# Fitting a helical minibinder to a Bacteroidota protein

The target is a C2H2-type domain-containing protein from Bacteroidota, possibly just one domain of it: MCRYAMMVYKGHYACFNCQKTFKRKVLRDVDKHAQFSVEAKCPECGELMANMGLDFESPAKNDHKQWAHIKNLYKVGITFHSCGCSGPGYIPQDREAIIKYFEKIRSQYMHSLVFWRYRVEPETKREREIEYQKNGPKLWAISQNAFKQTVTNQEGINYWIDKIKEVEERLNIIRNSK

The starting design is a 75-residue minibinder: RLSDRDLEILADMIQQAILAGFDADSFVDFFFDYFRRNGSGYSGLTRSEVRDLFRYFRRHPDFDYKDELRRLLRS

Modelled complex:
């Protein structure tokens, strides 16, 4: 049975100091990419642990390369959460793959920003209908996020600038890591 | 039965929704409303299938969404 939006499950918490995983019960909304993270300390060393998610499988304790990579994934917000039906999806396999992953996302955000910078705001109902037919998915993404029927170009521009800033922060983190 | 145009629209819908961080239920509602008005008028997909489709692509940002949709929906 596929899991629903709110469920109790055992989260896999990683201690990067001990290179071990511990399971704990958590409540999670699996459909919103959100998690109700509960801080947990390692029972062996006392360091704060990372909630890696339902589908996380621990590497061997002495696999220091893989543990360093998993720490990098955590630092940039890539986790092993899913609905429990199909596994975690794409996980970058090394540092270079993490960089390429976020560079592709940044490029996609940049293309979205360009659309909003060159958009001519419709002024009539007929113009809005024509635009929705042509560009509905791009418009809907912003209107849904803003809870508005119509959105200005500035709202679209600001949204994608903020998303670009987020991904650039993640790129900075991974580029400064080992 | 989806046309190549409908597949391009669907790929754009999925990509925009994922980039904007929508949940699967919001995407399902948008899919049926948008395709009813602007696509072929019929997709042949159930609400559960659309939800699973969105979750699938959300987990696979490395795919070419148009090519993968064509592969998944050819029949």
């Amino acid at each position: 049975m596929c899991r629903y939006a709110m469920m109790v499950y055992k989260g896999h918490y990683a201690c990067f100091n001990c290179q071990k995983t511990f399971k704990r019960k958590v409540l999670r909304d699996v459909d919103k990419h959100a998690q109700f993270s509960v801080e947990a300390k390692c029972p062996e060393c006392g360091e704060l642990m990372a909630n890696m998610g339902l589908d996380f499988e621990s590497p061997a304790k002495n696999d220091h390369k893989q543990w360093a990579h998993i720490k990098n994934l955590y630092k940039v917000g890539i986790t092993f959460h899913s609905c429990g039906c199909s596994g975690p999806g794409y996980i970058p396999q090394d540092r270079e793959a993490i960089i390429k992953y976020f560079e592709k996302i940044r490029s996609q955000y940049m293309h979205s920003l360009v659309f909003w910078r060159y958009r001519v705001e419709p002024e009539t109902k007929r113009e809005r209908e024509i635009e929705y037919q042509k560009n509905g998915p791009k418009l809907w993404a912003i209107s849904q996020n803003a809870f508005k029927q119509t959105v200005t170009n500035q709202e679209g521009i600001n949204y994608w600038i903020d998303k670009i800033k987020e991904v650039e922060e993640r790129l900075n983190i991974i580029r400064n890591s080992k | 039965r989806l046309s190549d145009r409908d597949l391009e629209i669907l790929a754009d819908m999925i990509q925009q929704a994922i980039l904007a961080g929508f949940d699967a239920d919001s995407f399902v509602d948008f899919f049926f409303d948008y395709f009813r008005r602007n696509g072929s008028g019929y997709s042949g997909l159930t609400r559960s299938e659309v939800r699973d489709l969105f979750r699938y692509f959300r987990r696979h940002p490395d795919f070419d969404y148009k090519d993968e949709l064509r592969r998944l929906l050819r029949s």

The site is mostly helical. The binder's first helix lies along target Q108, Y109, P137, K138, Y159 and W160, while its second meets target Y132, P137 and W140. Its third helix and the following loop reach the target loop around S86 and Y90. Every structure and outcome here comes from computation, and none from a laboratory measurement.

Each round makes substitutions in the working design, the best binder so far, and is judged against it.

## The first two helices

Round 1 tries Q16R + R37G and is predicted to impair binding severely. In the starting design, Q16 on helix 1 rests against target P137 and K138, and R37 on helix 2 leans on target Y132. The variant cannot be placed reliably, so explanations are tentative. Arginine may be repelled by the target's lysine, while glycine removes a side chain and can loosen a helix.

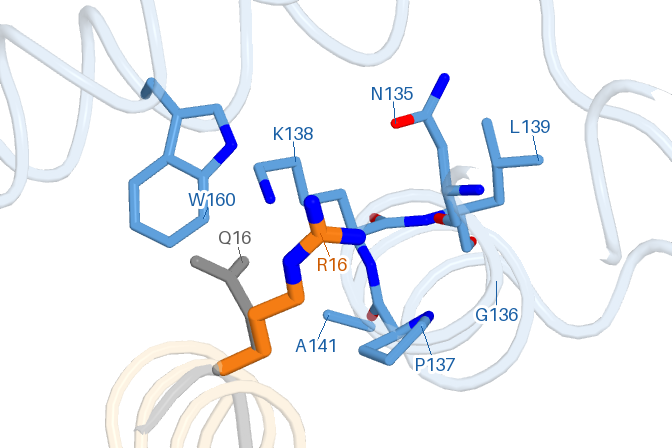
Q16R, overlaid on the earlier pose near target P137 and K138, with the old side chain gray, the new one orange and target residues blue. Dashes in these pictures mark polar contacts in a single prediction; the text goes by what most predictions agree on, which may be fewer bonds.

Round 2, Q15K + A20S in helix 1, is predicted to be neutral. Q15 only grazes target Q108, and lysine finds no lasting partner. Serine keeps alanine's backbone hydrogen bond to target Y159, so little changes and neither substitution is kept.

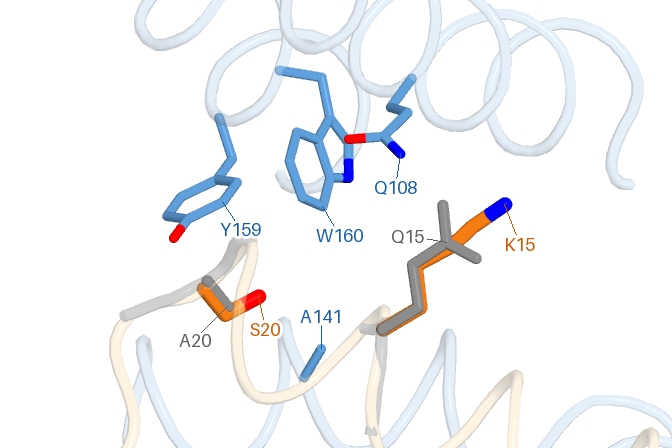
Q15K + A20S, with target Q108, Y159 and W160.

Round 3 tests N38R in helix 2, which scores about level with the working design and is set aside. Asparagine brushes target Y132 and Q133, and the longer arginine merely skims Q133.

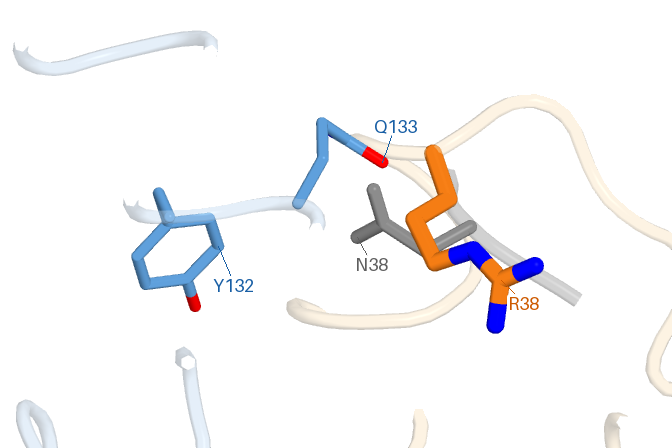
N38R beside target Y132 and Q133.

Round 4 combines D12E + A20T + Y34F + N38R and is predicted to improve binding greatly. On helix 1, E12 preserves the salt bridge to target K138, and its extra methylene lets it lie against that lysine and P137. T20 trades the backbone hydrogen bond for close contact with target A141, Y159 and W160.

On helix 2, F34 stays against target Y132 and P137 but lacks the hydroxyl that bonded to the backbone of target Q133. R38 now supplies that bond, and binder Q16 gains one to target S112. No single substitution can take the credit, and all four enter the working design.

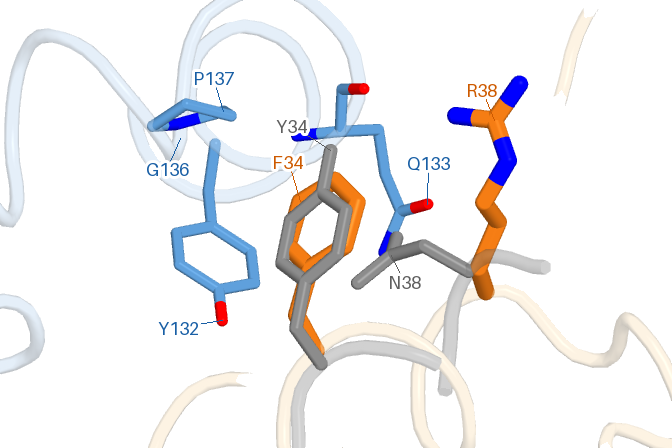
Y34F + N38R, with target Y132, Q133 and P137.

## Around target P137 and Y159

With Q16Y + D62A, round 5 scores far below the working design. Tyrosine reaches target A141 and W160 but gives up the S112 hydrogen bond and the P137 contact. In the loop after helix 3, A62 leaves target Y90 and takes over a backbone hydrogen bond to target K104 from binder P61. Losing glutamine's bond is a plausible cost, though either change could be responsible.

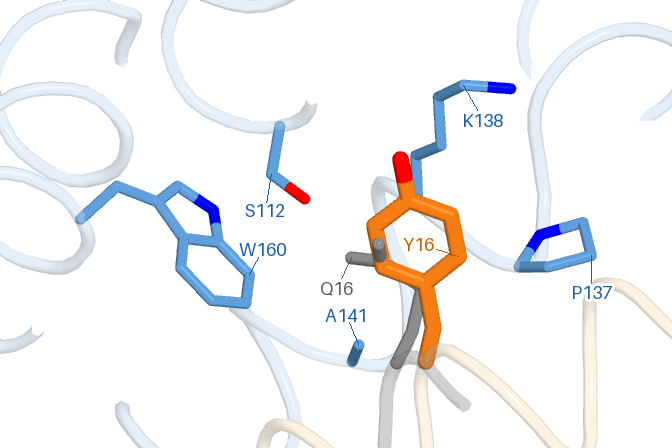
Q16Y among target S112, P137, K138 and W160.

Round 6, M13F in helix 1, is predicted to be deleterious. Methionine touches target P137, and phenylalanine extends that contact to G136 and W140. However, binder F34 loses P137 and binder R38 loses its bond to the target Q133 backbone. The rigid ring seems to crowd helix 2 where flexible methionine fits.

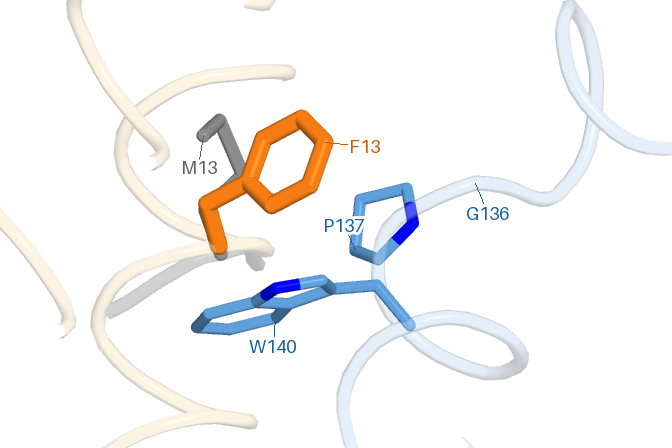
M13F with target G136, P137 and W140.

Round 7 brings T20N + Y42M, a pair predicted to stabilize the complex. Where threonine rested against target A141, Y159 and W160, asparagine's amide hydrogen bonds to N145 and Y159. Binder I9, M13 and Q16 also gain contacts, although F34 slips off target P137 and R59 loses a backbone bond to target Y90. Loop position 42 has no lasting target contact in either form, so N20 is the likelier contributor, but it is not tested alone. Both are carried forward.

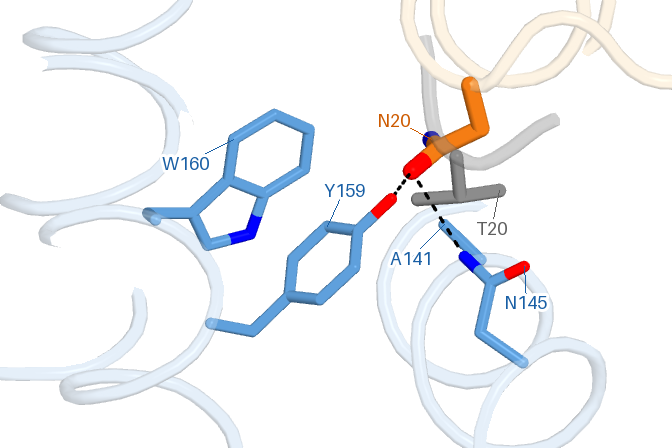
T20N with target A141, N145, Y159 and W160.

Round 8, N20Y + F22T + R55S + P61N, is predicted to be very harmful. Y20 forfeits asparagine's hydrogen bonds. In the adjoining loop, F22 spans target W140, A141, Q144 and N145, whereas little threonine retains only W140. S55 on helix 3 no longer reaches target S86, and loop residue N61 loosens proline's hold on target Y90, Y101 and K104. The damage may well be spread across these positions.

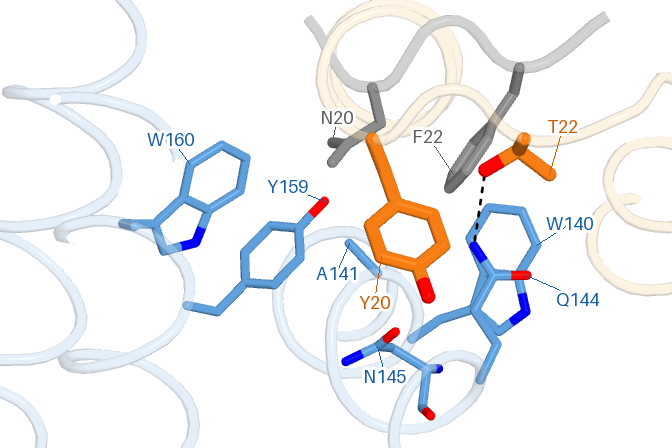
N20Y + F22T, with target W140, Q144, N145 and Y159.

In round 9, Q16E scores below the working design. Glutamate stays beside target P137 and K138 but loses the S112 hydrogen bond and the A141 contact, and forms no salt bridge with the lysine. The two side chains are nearly the same shape, which suggests that this partly enclosed spot prefers a neutral amide able to donate a hydrogen bond.

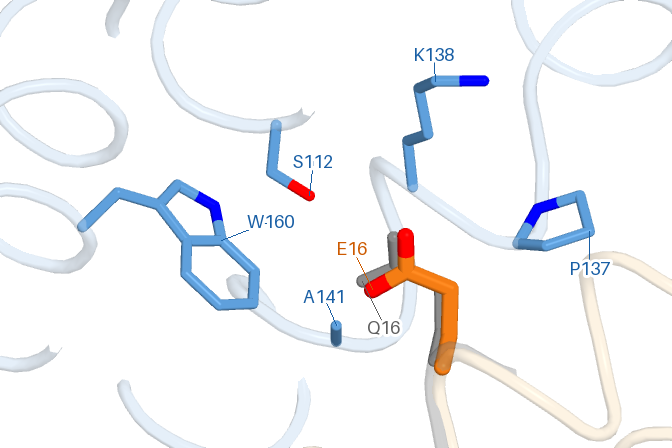
Q16E with target S112, P137, K138 and A141.

## Helix 1 and the flanking contacts

Round 10 makes L19F + F22D + R37N + R58Y and is predicted to destabilize the complex. On helix 1, leucine sits against target Q108, Y109 and W160, while phenylalanine shifts toward K104 and I105. D22 keeps only target W140, and N37 loses arginine's salt bridge to target E129. On helix 3, Y58 engages the target loop from S86 to Y90 far more closely than arginine does, but that apparently fails to offset the losses.

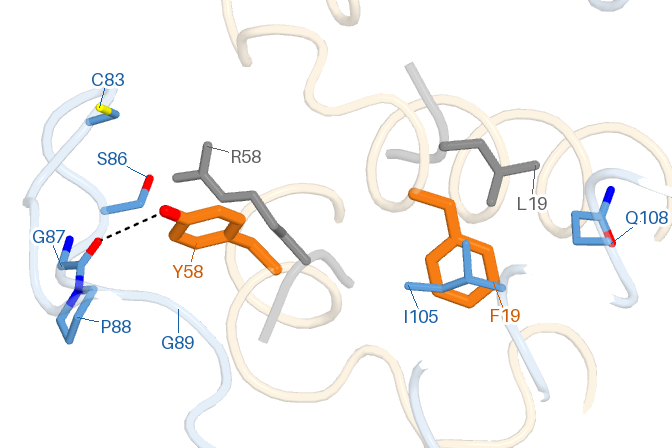
L19F + R58Y, with target S86, P88, G89, I105 and Q108.

Round 11, E12A + Q16F + L19I + F34Y, scores far below the working design. No dependable pose emerges. Chemically, alanine cannot keep the salt bridge to target K138, nor phenylalanine the hydrogen bond to target S112. Isoleucine also reshapes the contact with target Y109, and tyrosine restores a hydroxyl near target Q133.

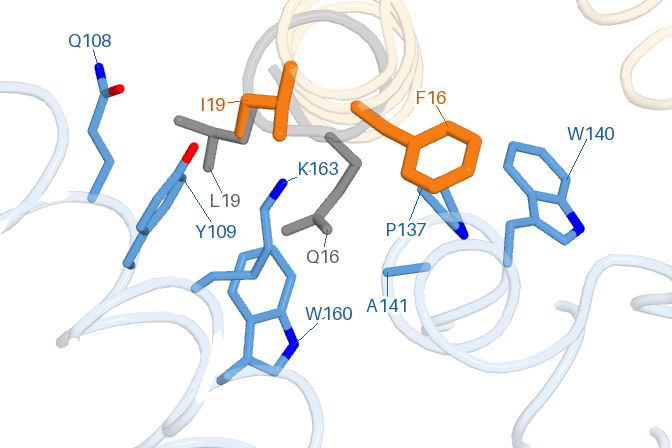
Q16F + L19I, with target Q108, Y109, P137 and W160.

For round 12, I9R + E12V + A17V + R55L is predicted to be strongly deleterious. The variant's placement is uncertain, leaving only the old contacts as a guide. I9 touches target P137, E12 pairs with K138, A17 sits against W140 and R55 meets S86. Adding a positive charge to helix 1 while removing a negative one probably suits the target's lysine poorly, and valine may crowd its tryptophan.

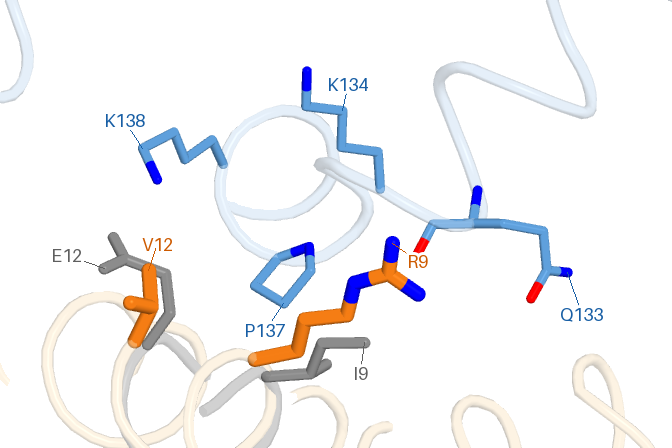
I9R + E12V, overlaid on the earlier pose near target K134, P137 and K138.

Round 13 tries Q16D, which is predicted to impair binding sharply. There is no trustworthy pose to inspect. Aspartate carries glutamate's charge on a shorter arm, so it may both miss target S112 and bury that charge near P137 and A141.

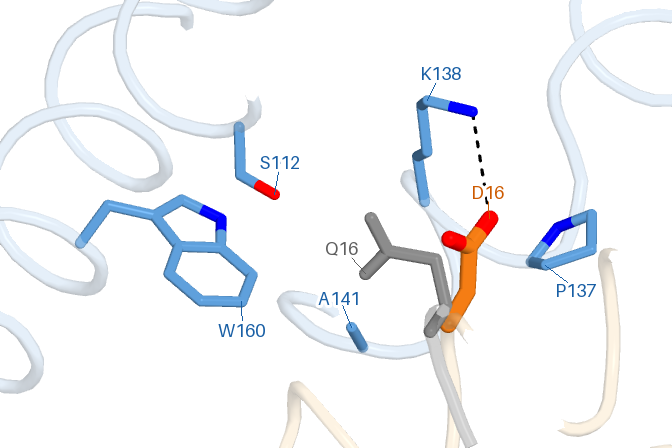
Q16D with target S112, P137, K138 and A141.

Round 14, R5E + F32L, is predicted to be harmless but brings no gain, and is not kept. Early in helix 1, glutamate drops arginine's hydrogen bond to the target K134 backbone. Position 32 on helix 2 stays clear of the target. Binder R37 also loses target E129 and Y132 while F34 regains P137, suggesting that these outer contacts are negotiable.

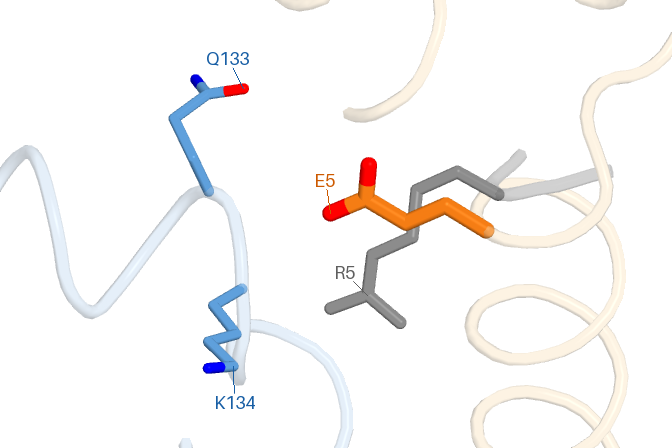
R5E near target Q133 and K134.

## The helical face and the loop after helix 3

Round 15 introduces Q15D + L19H + F30I + D62P and is predicted to destabilize the complex considerably. The variant has no convincing bound position. In the working design, Q15 hydrogen bonds to target Q108 and L19 nestles against Y109 and W160. F30 on helix 2 covers target Y132, G136, P137 and W140, while D62 only grazes K104. Polar histidine and smaller isoleucine could both erode the hydrophobic contact, though the cause cannot be isolated.

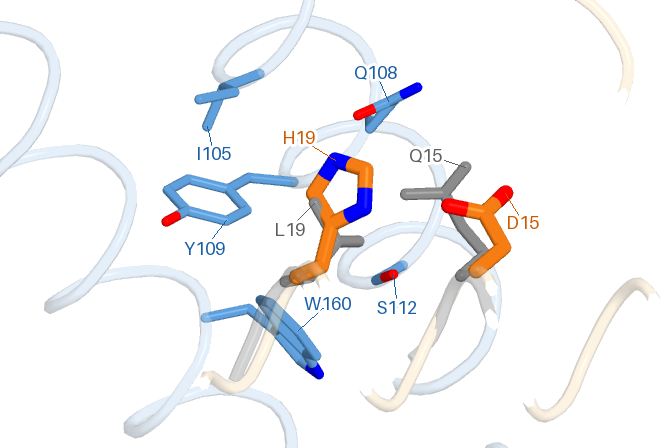
Q15D + L19H, overlaid on the earlier pose near target Q108, Y109 and W160.

In round 16, H60Q is predicted to be beneficial and joins the working design. Histidine in this loop has no stable target contact, and glutamine just brushes target Y90, so direct contact hardly explains the gain. The neighbors do rearrange: binder R58 hydrogen bonds to the target backbone at G87 and Y90, and F63 meets target Y101. Meanwhile P61 loses target Y101 and K104, and L19 loses W160. The benefit may come from reseating the loop.

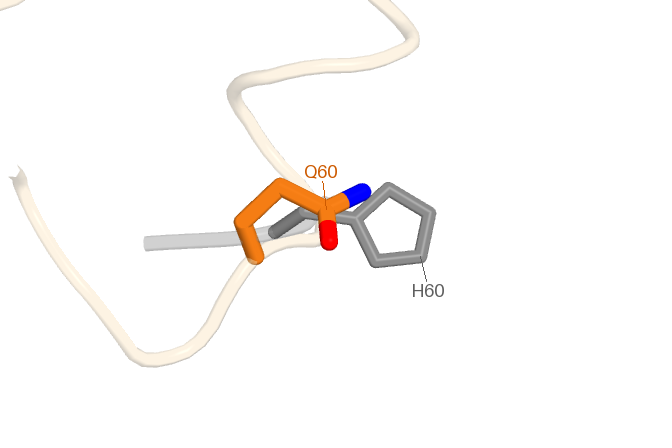
H60Q, with no target residue close enough to be drawn.

## What the target wants

The best design carries D12E + A20N + Y34F + N38R + Y42M + H60Q and is predicted to bind far better than the start: RLSDRDLEILAEMIQQAILNGFDADSFVDFFFDFFRRRGSGMSGLTRSEVRDLFRYFRRQPDFDYKDELRRLLRS

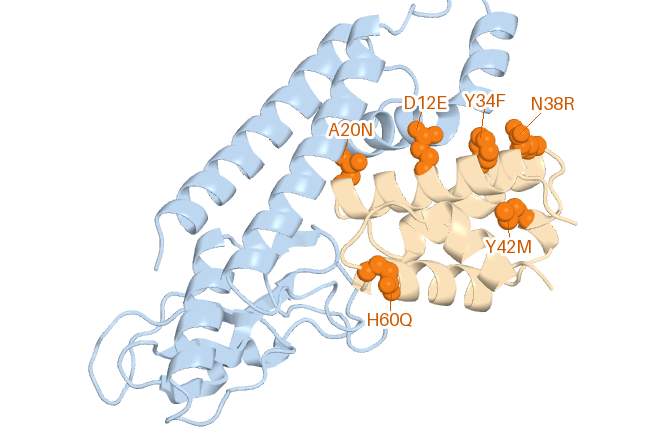
The whole final complex, with the target pale blue, the binder pale orange and side chains that differ from the start as orange spheres.

The predictions favor a hydrophobic patch around target P137 and W140, built from binder I9, flexible M13, small A17 and aromatic F22, F30 and F34, with L19 against target Q108 and Y109. They pair it with well-placed polar groups: an acid at 12 for target K138, glutamine at 16 for target S112, and a compact amide at 20 for target Y159. At the edges, binder R38 bonds to target Q133, R55, R58 and R59 bond to the backbone of the target's C85–Y90 loop, and F63 lies against target Y101.

The clearest things to avoid, each tested alone, are an acid at 16 and phenylalanine at 13. Arginine or aromatics at 16, replacements for L19 or F22, and removal of the acid at 12 also fare poorly in the predictions, though only alongside other substitutions.